Engineer: The target is a DUF4286 domain-containing protein from Niabella.

Target sequence: MKPAFIWNVTTKVAPEIHKNWLAWLKEVHIPAYLATGCFYDALVLKLLGQEEEDGFTYAVQFYARSVTDYKVFAEQHYPALHMNMMATWGADCYGFESALEVVN

Starting minibinder sequence: YNFEAAIERVKEELKGYPRAMRRMNMLQRLVRRFVRKADPETPEAQRVGKRLQELLEELERKLKNGEFKSEVEIMDFIQNIAGLVFRYLVENQ

Predicted complex (target, then binder):
Amino acid sequence: MKPAFIWNVTTKVAPEIHKNWLAWLKEVHIPAYLATGCFYDALVLKLLGQEEEDGFTYAVQFYARSVTDYKVFAEQHYPALHMNMMATWGADCYGFESALEVVN
Amino acid sequence: YNFEAAIERVKEELKGYPRAMRRMNMLQRLVRRFVRKADPETPEAQRVGKRLQELLEELERKLKNGEFKSEVEIMDFIQNIAGLVFRYLVENQ
């Protein structure tokens, strides 16, 4: 099923914590995003061709049915979810987010 | 711009915040990679460098003025700086 919108989170994760981070991502973080009702699925990707001296780079893509669902997420859910992630992992990873509208 | 000097001034303000300090050390390594890899004659690298300096100076000012409510807020500000630099490096590898 093709989404109308993708919230993409690119994260560099230190090698010593990356397995715990991936487990947390799958067991805690993704379920919390899906529980908002704003996203119906997520895809976890490893970026190839990146500098890996400081760790590994992952993209987590959250699929929304509409731009409206994303706007609800951004206004009502993102601040708490972001701050919880920062409290848990903020010293051990860094990243950026991209808001992507599907155009096909 | 002198990112090392700005970073050291921020670190002086972080001596009560060990998690934020660890994150600032991580940012310092990321900034060093930016300086090493970026082509300073391109408009994109110039824009990122200018914004990086501005954000480092804003962080220092906010710390000195007690404008953060928690260490997590400090780490979040540092994350925004790291995200700016990291996006450049991912997009211009």

Analyst: Every structure and effect discussed here comes from a computational prediction, not from a measurement.

Engineer: After changing the binder's Glu41 to Ser, how well does it bind?

Analyst: Probably about as well as before. Position 41 lies in a binder loop, and neither side chain makes lasting contact with the target, so removing the charge has little apparent bearing on the interface. The starting sequence remains the working design.

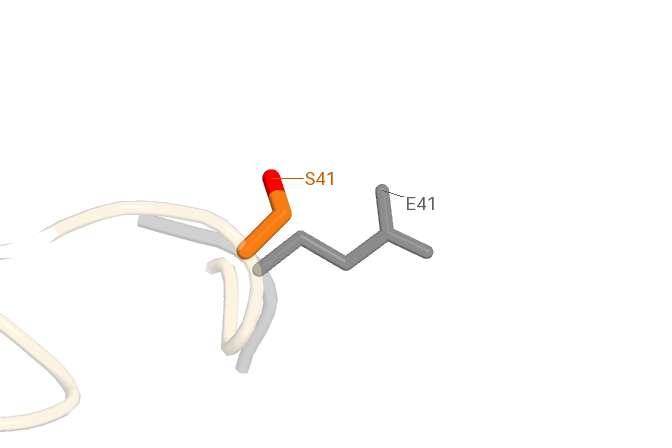
Binder Glu41 to Ser, with the old side chain in gray and the new one in orange; target residues, blue in close-ups, are too distant to appear here. The close-ups each come from a single predicted structure, whose polar contacts are dashed; the description keeps to bonds found in a majority of the models.

Engineer: Could Arg33 to Asn, in the binder's second helix, boost binding?

Analyst: No, predicted binding stays level. Arg33 forms salt bridges with the target's Glu51 and Asp54, whereas the shorter Asn only grazes Glu51. The binder's Arg29 also loses its bridge to Asp54, and several other contacts rearrange. Arg33 sits near the target's positive Lys12, so relief of that repulsion may offset the lost attraction. Arg33 stays.

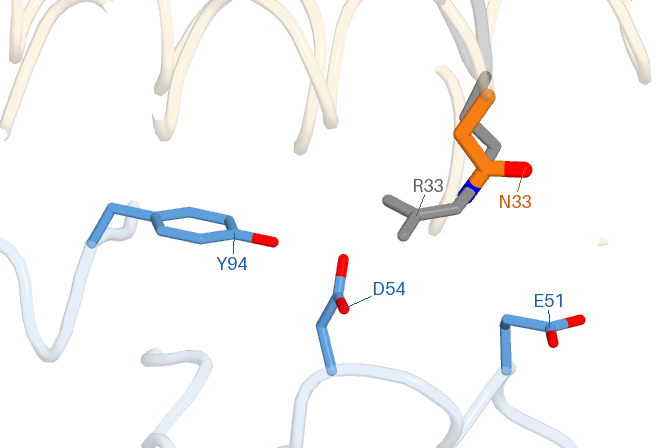
Binder Arg33 to Asn, with target residues Glu51, Asp54 and Tyr94.

Engineer: Predict the effect of binder Arg29 to Lys on complex formation.

Analyst: Complex formation is predicted to be essentially unaffected. Arg29, in the second helix, pairs with the target's Asp54. Lys keeps the positive charge but hardly reaches that partner, and the binder's Arg33 loses its salt bridge to target Glu51. These charge pairs seem to contribute little on balance, and the substitution is not kept.

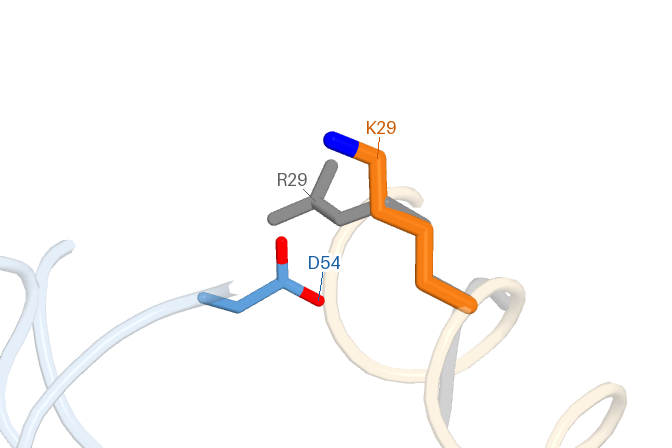
Binder Arg29 to Lys, beside target Asp54.

Engineer: What would you expect binder Glu73 to Gln to do to the strength of binding, if anything?

Analyst: Probably nothing. Position 73 is on the fourth helix, which supplies much of the binding surface, but neither Glu nor its neutral counterpart Gln engages the target consistently. The working design is unchanged.

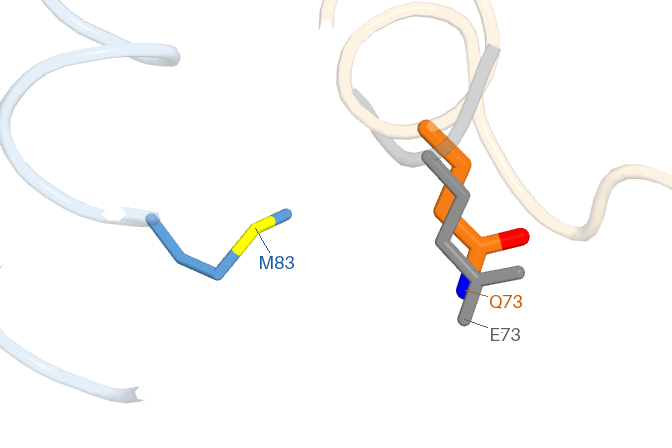
Binder Glu73 to Gln, with target Met83.

Engineer: I'm deciding whether to order the Arg33 to Gln mutant. Does it bind better or worse than the working design?

Analyst: Neither, it is predicted to be about the same. Gln is one carbon longer than Asn and brushes both Glu51 and Asp54 on the target, but it has no charge for a salt bridge. With two neutral replacements tolerated, the positive charge here looks dispensable. There is no gain either, so Arg33 remains.

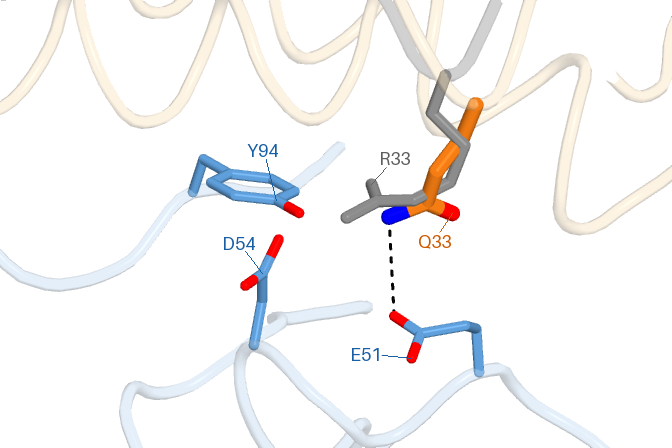
Binder Arg33 to Gln, with target residues Glu51, Asp54 and Tyr94.

Engineer: What does binder Gln79 to Asn do to affinity for the target?

Analyst: It is predicted to raise it. Gln79, in the fourth helix, rests against the target's Met86 and Tyr94 and hydrogen bonds to the backbone of Gly95. Asn keeps the Tyr94 contact and bonds to the backbone of target Gly90 instead.

Nearby, binder Arg23 gains a backbone hydrogen bond and packing with target Ala91, and binder Asp76 settles against Met86. Binder Arg19 and Val72 lose their contacts with target Ala87 and Met83, respectively. The shorter amide may let the helices seat more comfortably while still bonding to the target's backbone. Asn79 joins the working design.

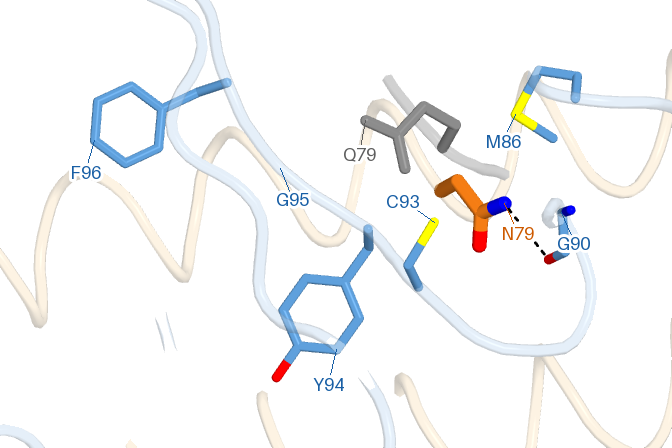
Binder Gln79 to Asn, with target residues including Met86, Gly90, Tyr94 and Gly95.

Engineer: After Arg87 to Glu, how well does this binder bind?

Analyst: Probably about as well as the working design. Arg87, in the fourth helix, lies against the target's Phe96 and hydrogen bonds to the backbone of Glu97. Glu loses the bond but still meets the aromatic ring. Neither that bond nor the positive charge appears essential, and the working design keeps Arg87.

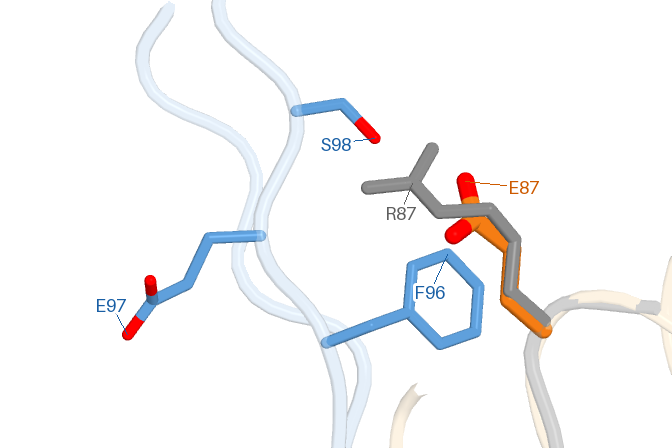
Binder Arg87 to Glu, with target residues Phe96, Glu97 and Ser98.

Engineer: Could Arg87 to Ile strengthen the binder's hold on the target?

Analyst: No, it is predicted to reduce binding sharply. Ile also touches target Phe96 and loses the bond to Glu97, but Glu gives up that bond harmlessly, so the cause probably lies elsewhere. Here the binder's Val90 also comes away from Phe96. Ile branches close to the backbone and may disturb how this part of the helix meets the ring. New contacts from binder Arg22 to target Asp92 and binder Val72 to target Met83 do not compensate, and the mutant is dropped.

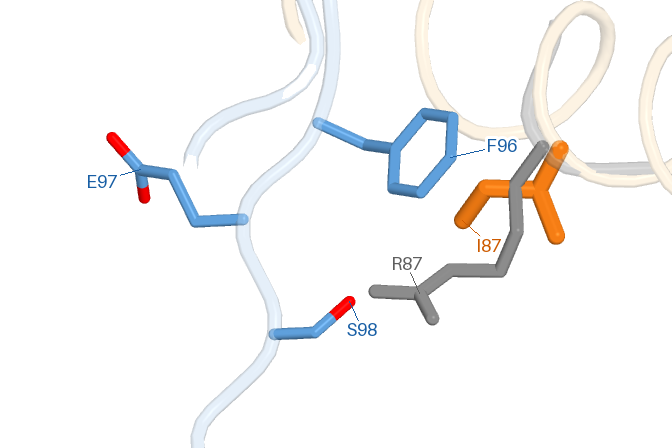
Binder Arg87 to Ile, with target residues Phe96, Glu97 and Ser98.

Engineer: Predict the outcome of binder Arg23 to Leu for complex formation.

Analyst: Complex formation is predicted to be favoured. Arg23, in the second helix, hydrogen bonds to the target backbone at Gly90, Ala91 and Cys93, and Leu only skims those residues. Its neighbours gain, however: binder Arg19 recovers its bond to the backbone of target Ala87 and leans on Ala91, while binder Arg22 forms a salt bridge with target Asp92.

One reading is that holding a bulky, charged group against this loop costs more than its hydrogen bonds repay, and that Leu leaves room for the neighbouring arginines. Leu23 is carried forward with Asn79.

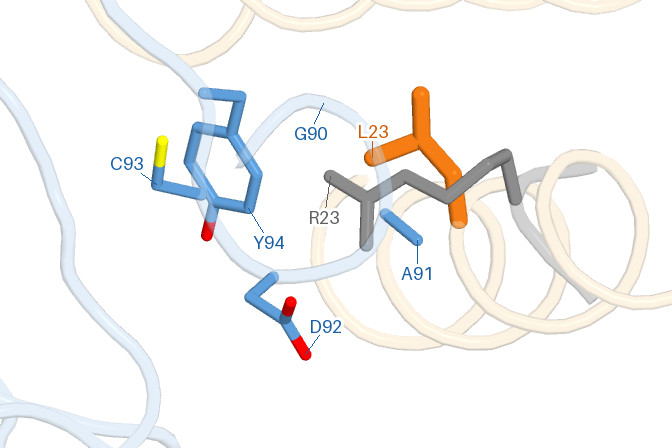
Binder Arg23 to Leu, with the target stretch from Gly90 through Tyr94.

Engineer: What would you expect binder Arg19 to Lys to do to binding strength?

Analyst: I would expect little change. At this second-helix position, Lys preserves the charge and the packing against target Ala91 but lacks the hydrogen bond to the backbone of Ala87. That bond seems to matter little, and Arg19 is retained.

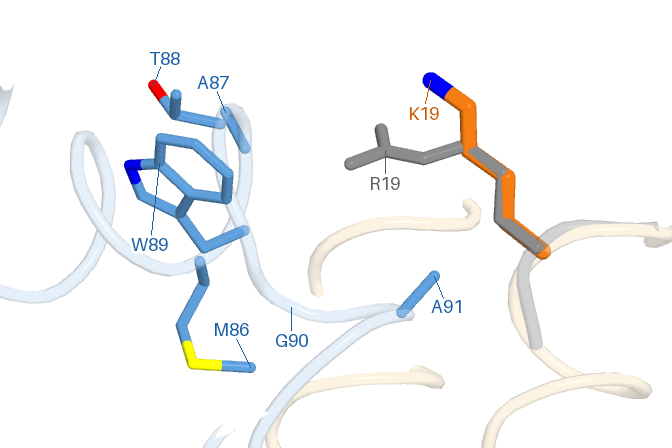
Binder Arg19 to Lys, with the target stretch from Met86 through Ala91.

Engineer: Suppose I order the Leu30 to Tyr mutant. Does it bind better or worse than the working design?

Analyst: Far worse, with a steep drop in predicted binding. Leu30, in the second helix, makes a nonpolar contact with the target's Tyr94. The new Tyr keeps that contact and adds hydrogen bonds to target Lys12 and Tyr94. Although binder Leu23 gains packing with target Ala91, binder Arg19, Arg29 and Met75 lose theirs with target Ala91, Asp54 and Gly90, respectively. The larger ring may crowd the site and shift the surrounding interface. Leu30 stays.

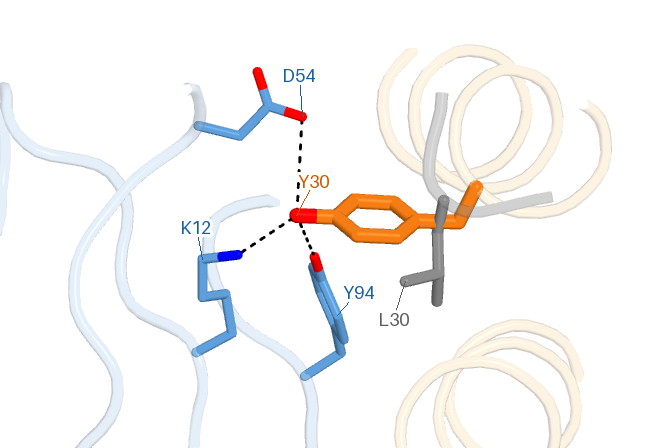
Binder Leu30 to Tyr, with target residues Lys12, Asp54 and Tyr94.

Engineer: What does binder Asn79 to Gly do to affinity?

Analyst: It leaves the predicted affinity about where it is. In the current working design, Asn79 sits against target Met86 and Tyr94, and its backbone partners are now the target's Cys93 and Gly95. Gly retains only faint contact with Tyr94 and Gly95. The contacts do not explain why so much can be lost at no cost, though both Asn and Gly fit the idea that being smaller than Gln helps. Asn79 is kept.

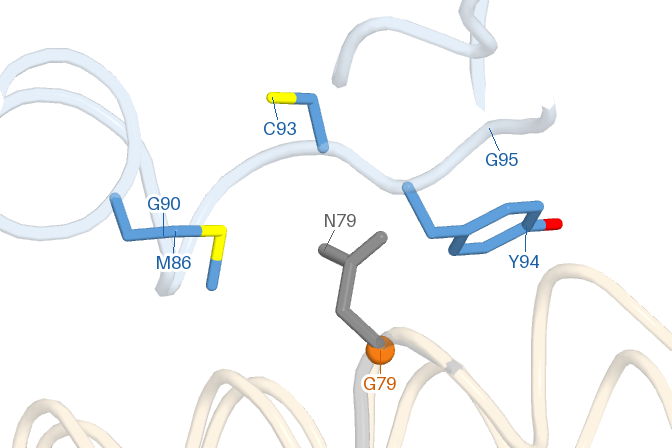
Binder Asn79 to Gly, with target residues including Met86, Cys93, Tyr94 and Gly95.

Engineer: With Leu23 now in place, how well does the binder bind after Arg87 to Glu?

Analyst: Probably about as well as without it. Once again, Glu maintains the contact with target Phe96 and gives up the hydrogen bond to the backbone of Glu97. The charge reversal is tolerated in both backgrounds but offers no advantage, so it is not adopted.

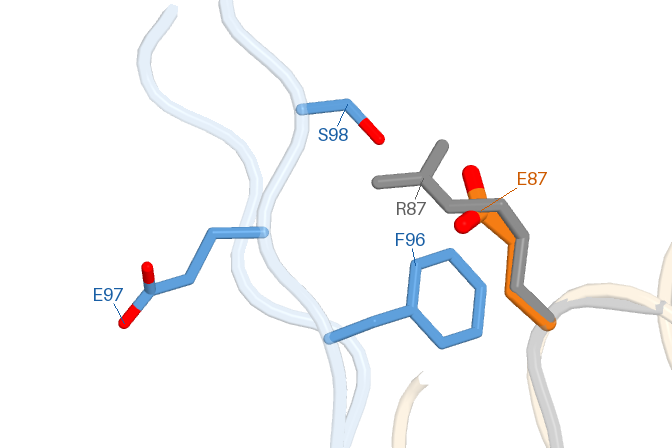
Binder Arg87 to Glu, alongside target Phe96, Glu97 and Ser98.

Engineer: Could binder Ala82 to Pro boost binding?

Analyst: No, modelled binding is much weaker. Ala82 lies within the fourth helix, its methyl group against target Tyr94. Pro still touches that ring, but it cannot donate a helical backbone hydrogen bond and tends to bend a helix. Such distortion would fit the losses along this one: binder Val72, Met75 and Asn79 lose packing with target Met86, Gly90 and Tyr94, respectively. A new bond from binder Arg22 to the backbone of target Ala91 does not rescue the mutant, and Ala82 remains.

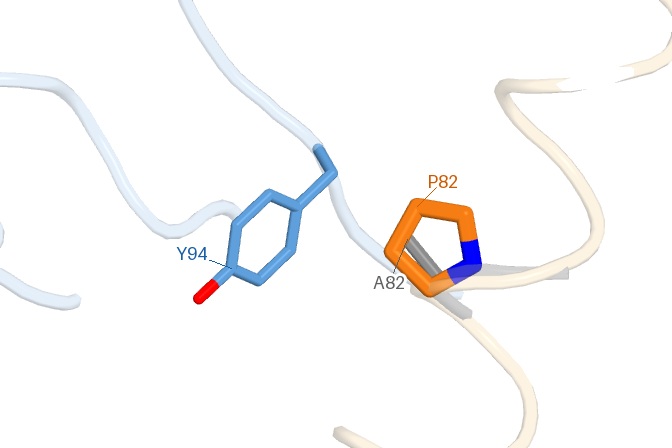
Binder Ala82 to Pro, beside target Tyr94.

Engineer: What is your prediction for complex formation with binder Val72 to Leu?

Analyst: It is predicted to be largely unaffected. Val72, in the fourth helix, meets Met86 and Ala87 on a target helix. The longer Leu also reaches target Met83, and binder Arg22 gains a backbone bond to target Ala91. This nonpolar patch apparently accepts either side chain without rewarding the extra reach. The working design keeps Val72.

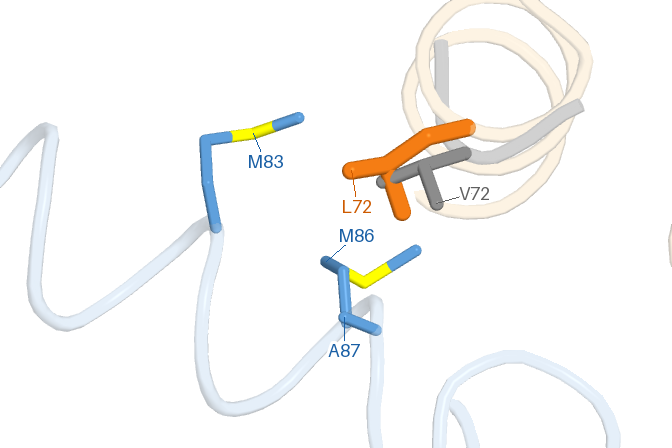
Binder Val72 to Leu, with target residues Met83, Met86 and Ala87.

Engineer: What, if anything, should binder Phe86 to Leu do to the strength of binding?

Analyst: It is expected to do next to nothing. Phe86 extends from the fourth helix across the target's strands, touching Thr10, Lys12, Thr57, Tyr94, Gly95 and Phe96. Leu covers less but holds on to Lys12, Tyr94 and Phe96, while binder Val90 picks up target Leu47. Hydrophobic bulk may matter more here than aromatic character. Phe86 stays.

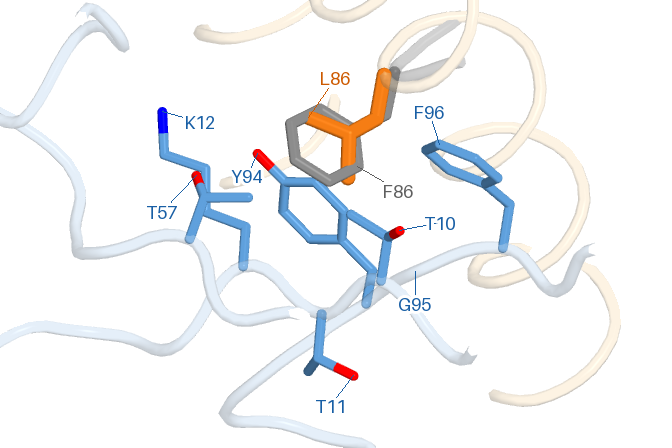
Binder Phe86 to Leu, with target residues including Thr10, Lys12, Thr57, Tyr94 and Phe96.

Engineer: Which design comes out best overall?

Analyst: The one combining Gln79 to Asn with Arg23 to Leu. It is predicted to bind far better than the starting design, and its interface is modelled with confidence.

Final sequence: YNFEAAIERVKEELKGYPRAMRLMNMLQRLVRRFVRKADPETPEAQRVGKRLQELLEELERKLKNGEFKSEVEIMDFINNIAGLVFRYLVENQ

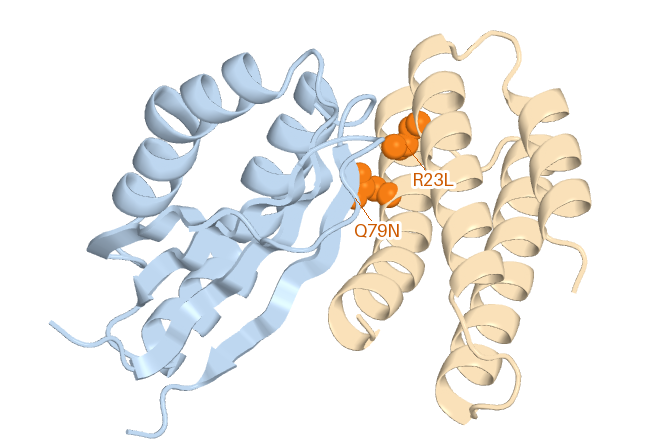
The final complex, with the target in pale blue, the binder in pale orange and the substituted binder side chains Leu23 and Asn79 as orange spheres.

Engineer: What does this target want from a binder?

Analyst: The predictions favour close, mostly nonpolar packing over the target's Tyr94 and Phe96. Binder Met26, Leu30, Asn79 and Ala82 gather around Tyr94, binder Arg87 and Val90 cover Phe96, and binder Phe86 spans both. On the binder, that suggests a moderate aliphatic side chain at 30, a small helix-friendly one at 82, and a sizeable hydrophobe such as Phe or Leu at 86. At 87, a flexible chain of either charge serves, and at 72 either Val or Leu suits the target's helix.

Near the target loop from Gly90 through Asp92, the predictions prefer Leu over Arg at binder position 23 and Asn over Gln at 79, where Gly is also tolerated. The salt bridges from binder Arg29 and Arg33 appear replaceable.

The substitutions to avoid are those that seem to upset neighbouring contacts: bulky Tyr at 30, Pro within the helix at 82, and branched Ile at 87. Overall, the predictions favour a comfortable fit of both helices over extra hydrogen bonds from any single side chain.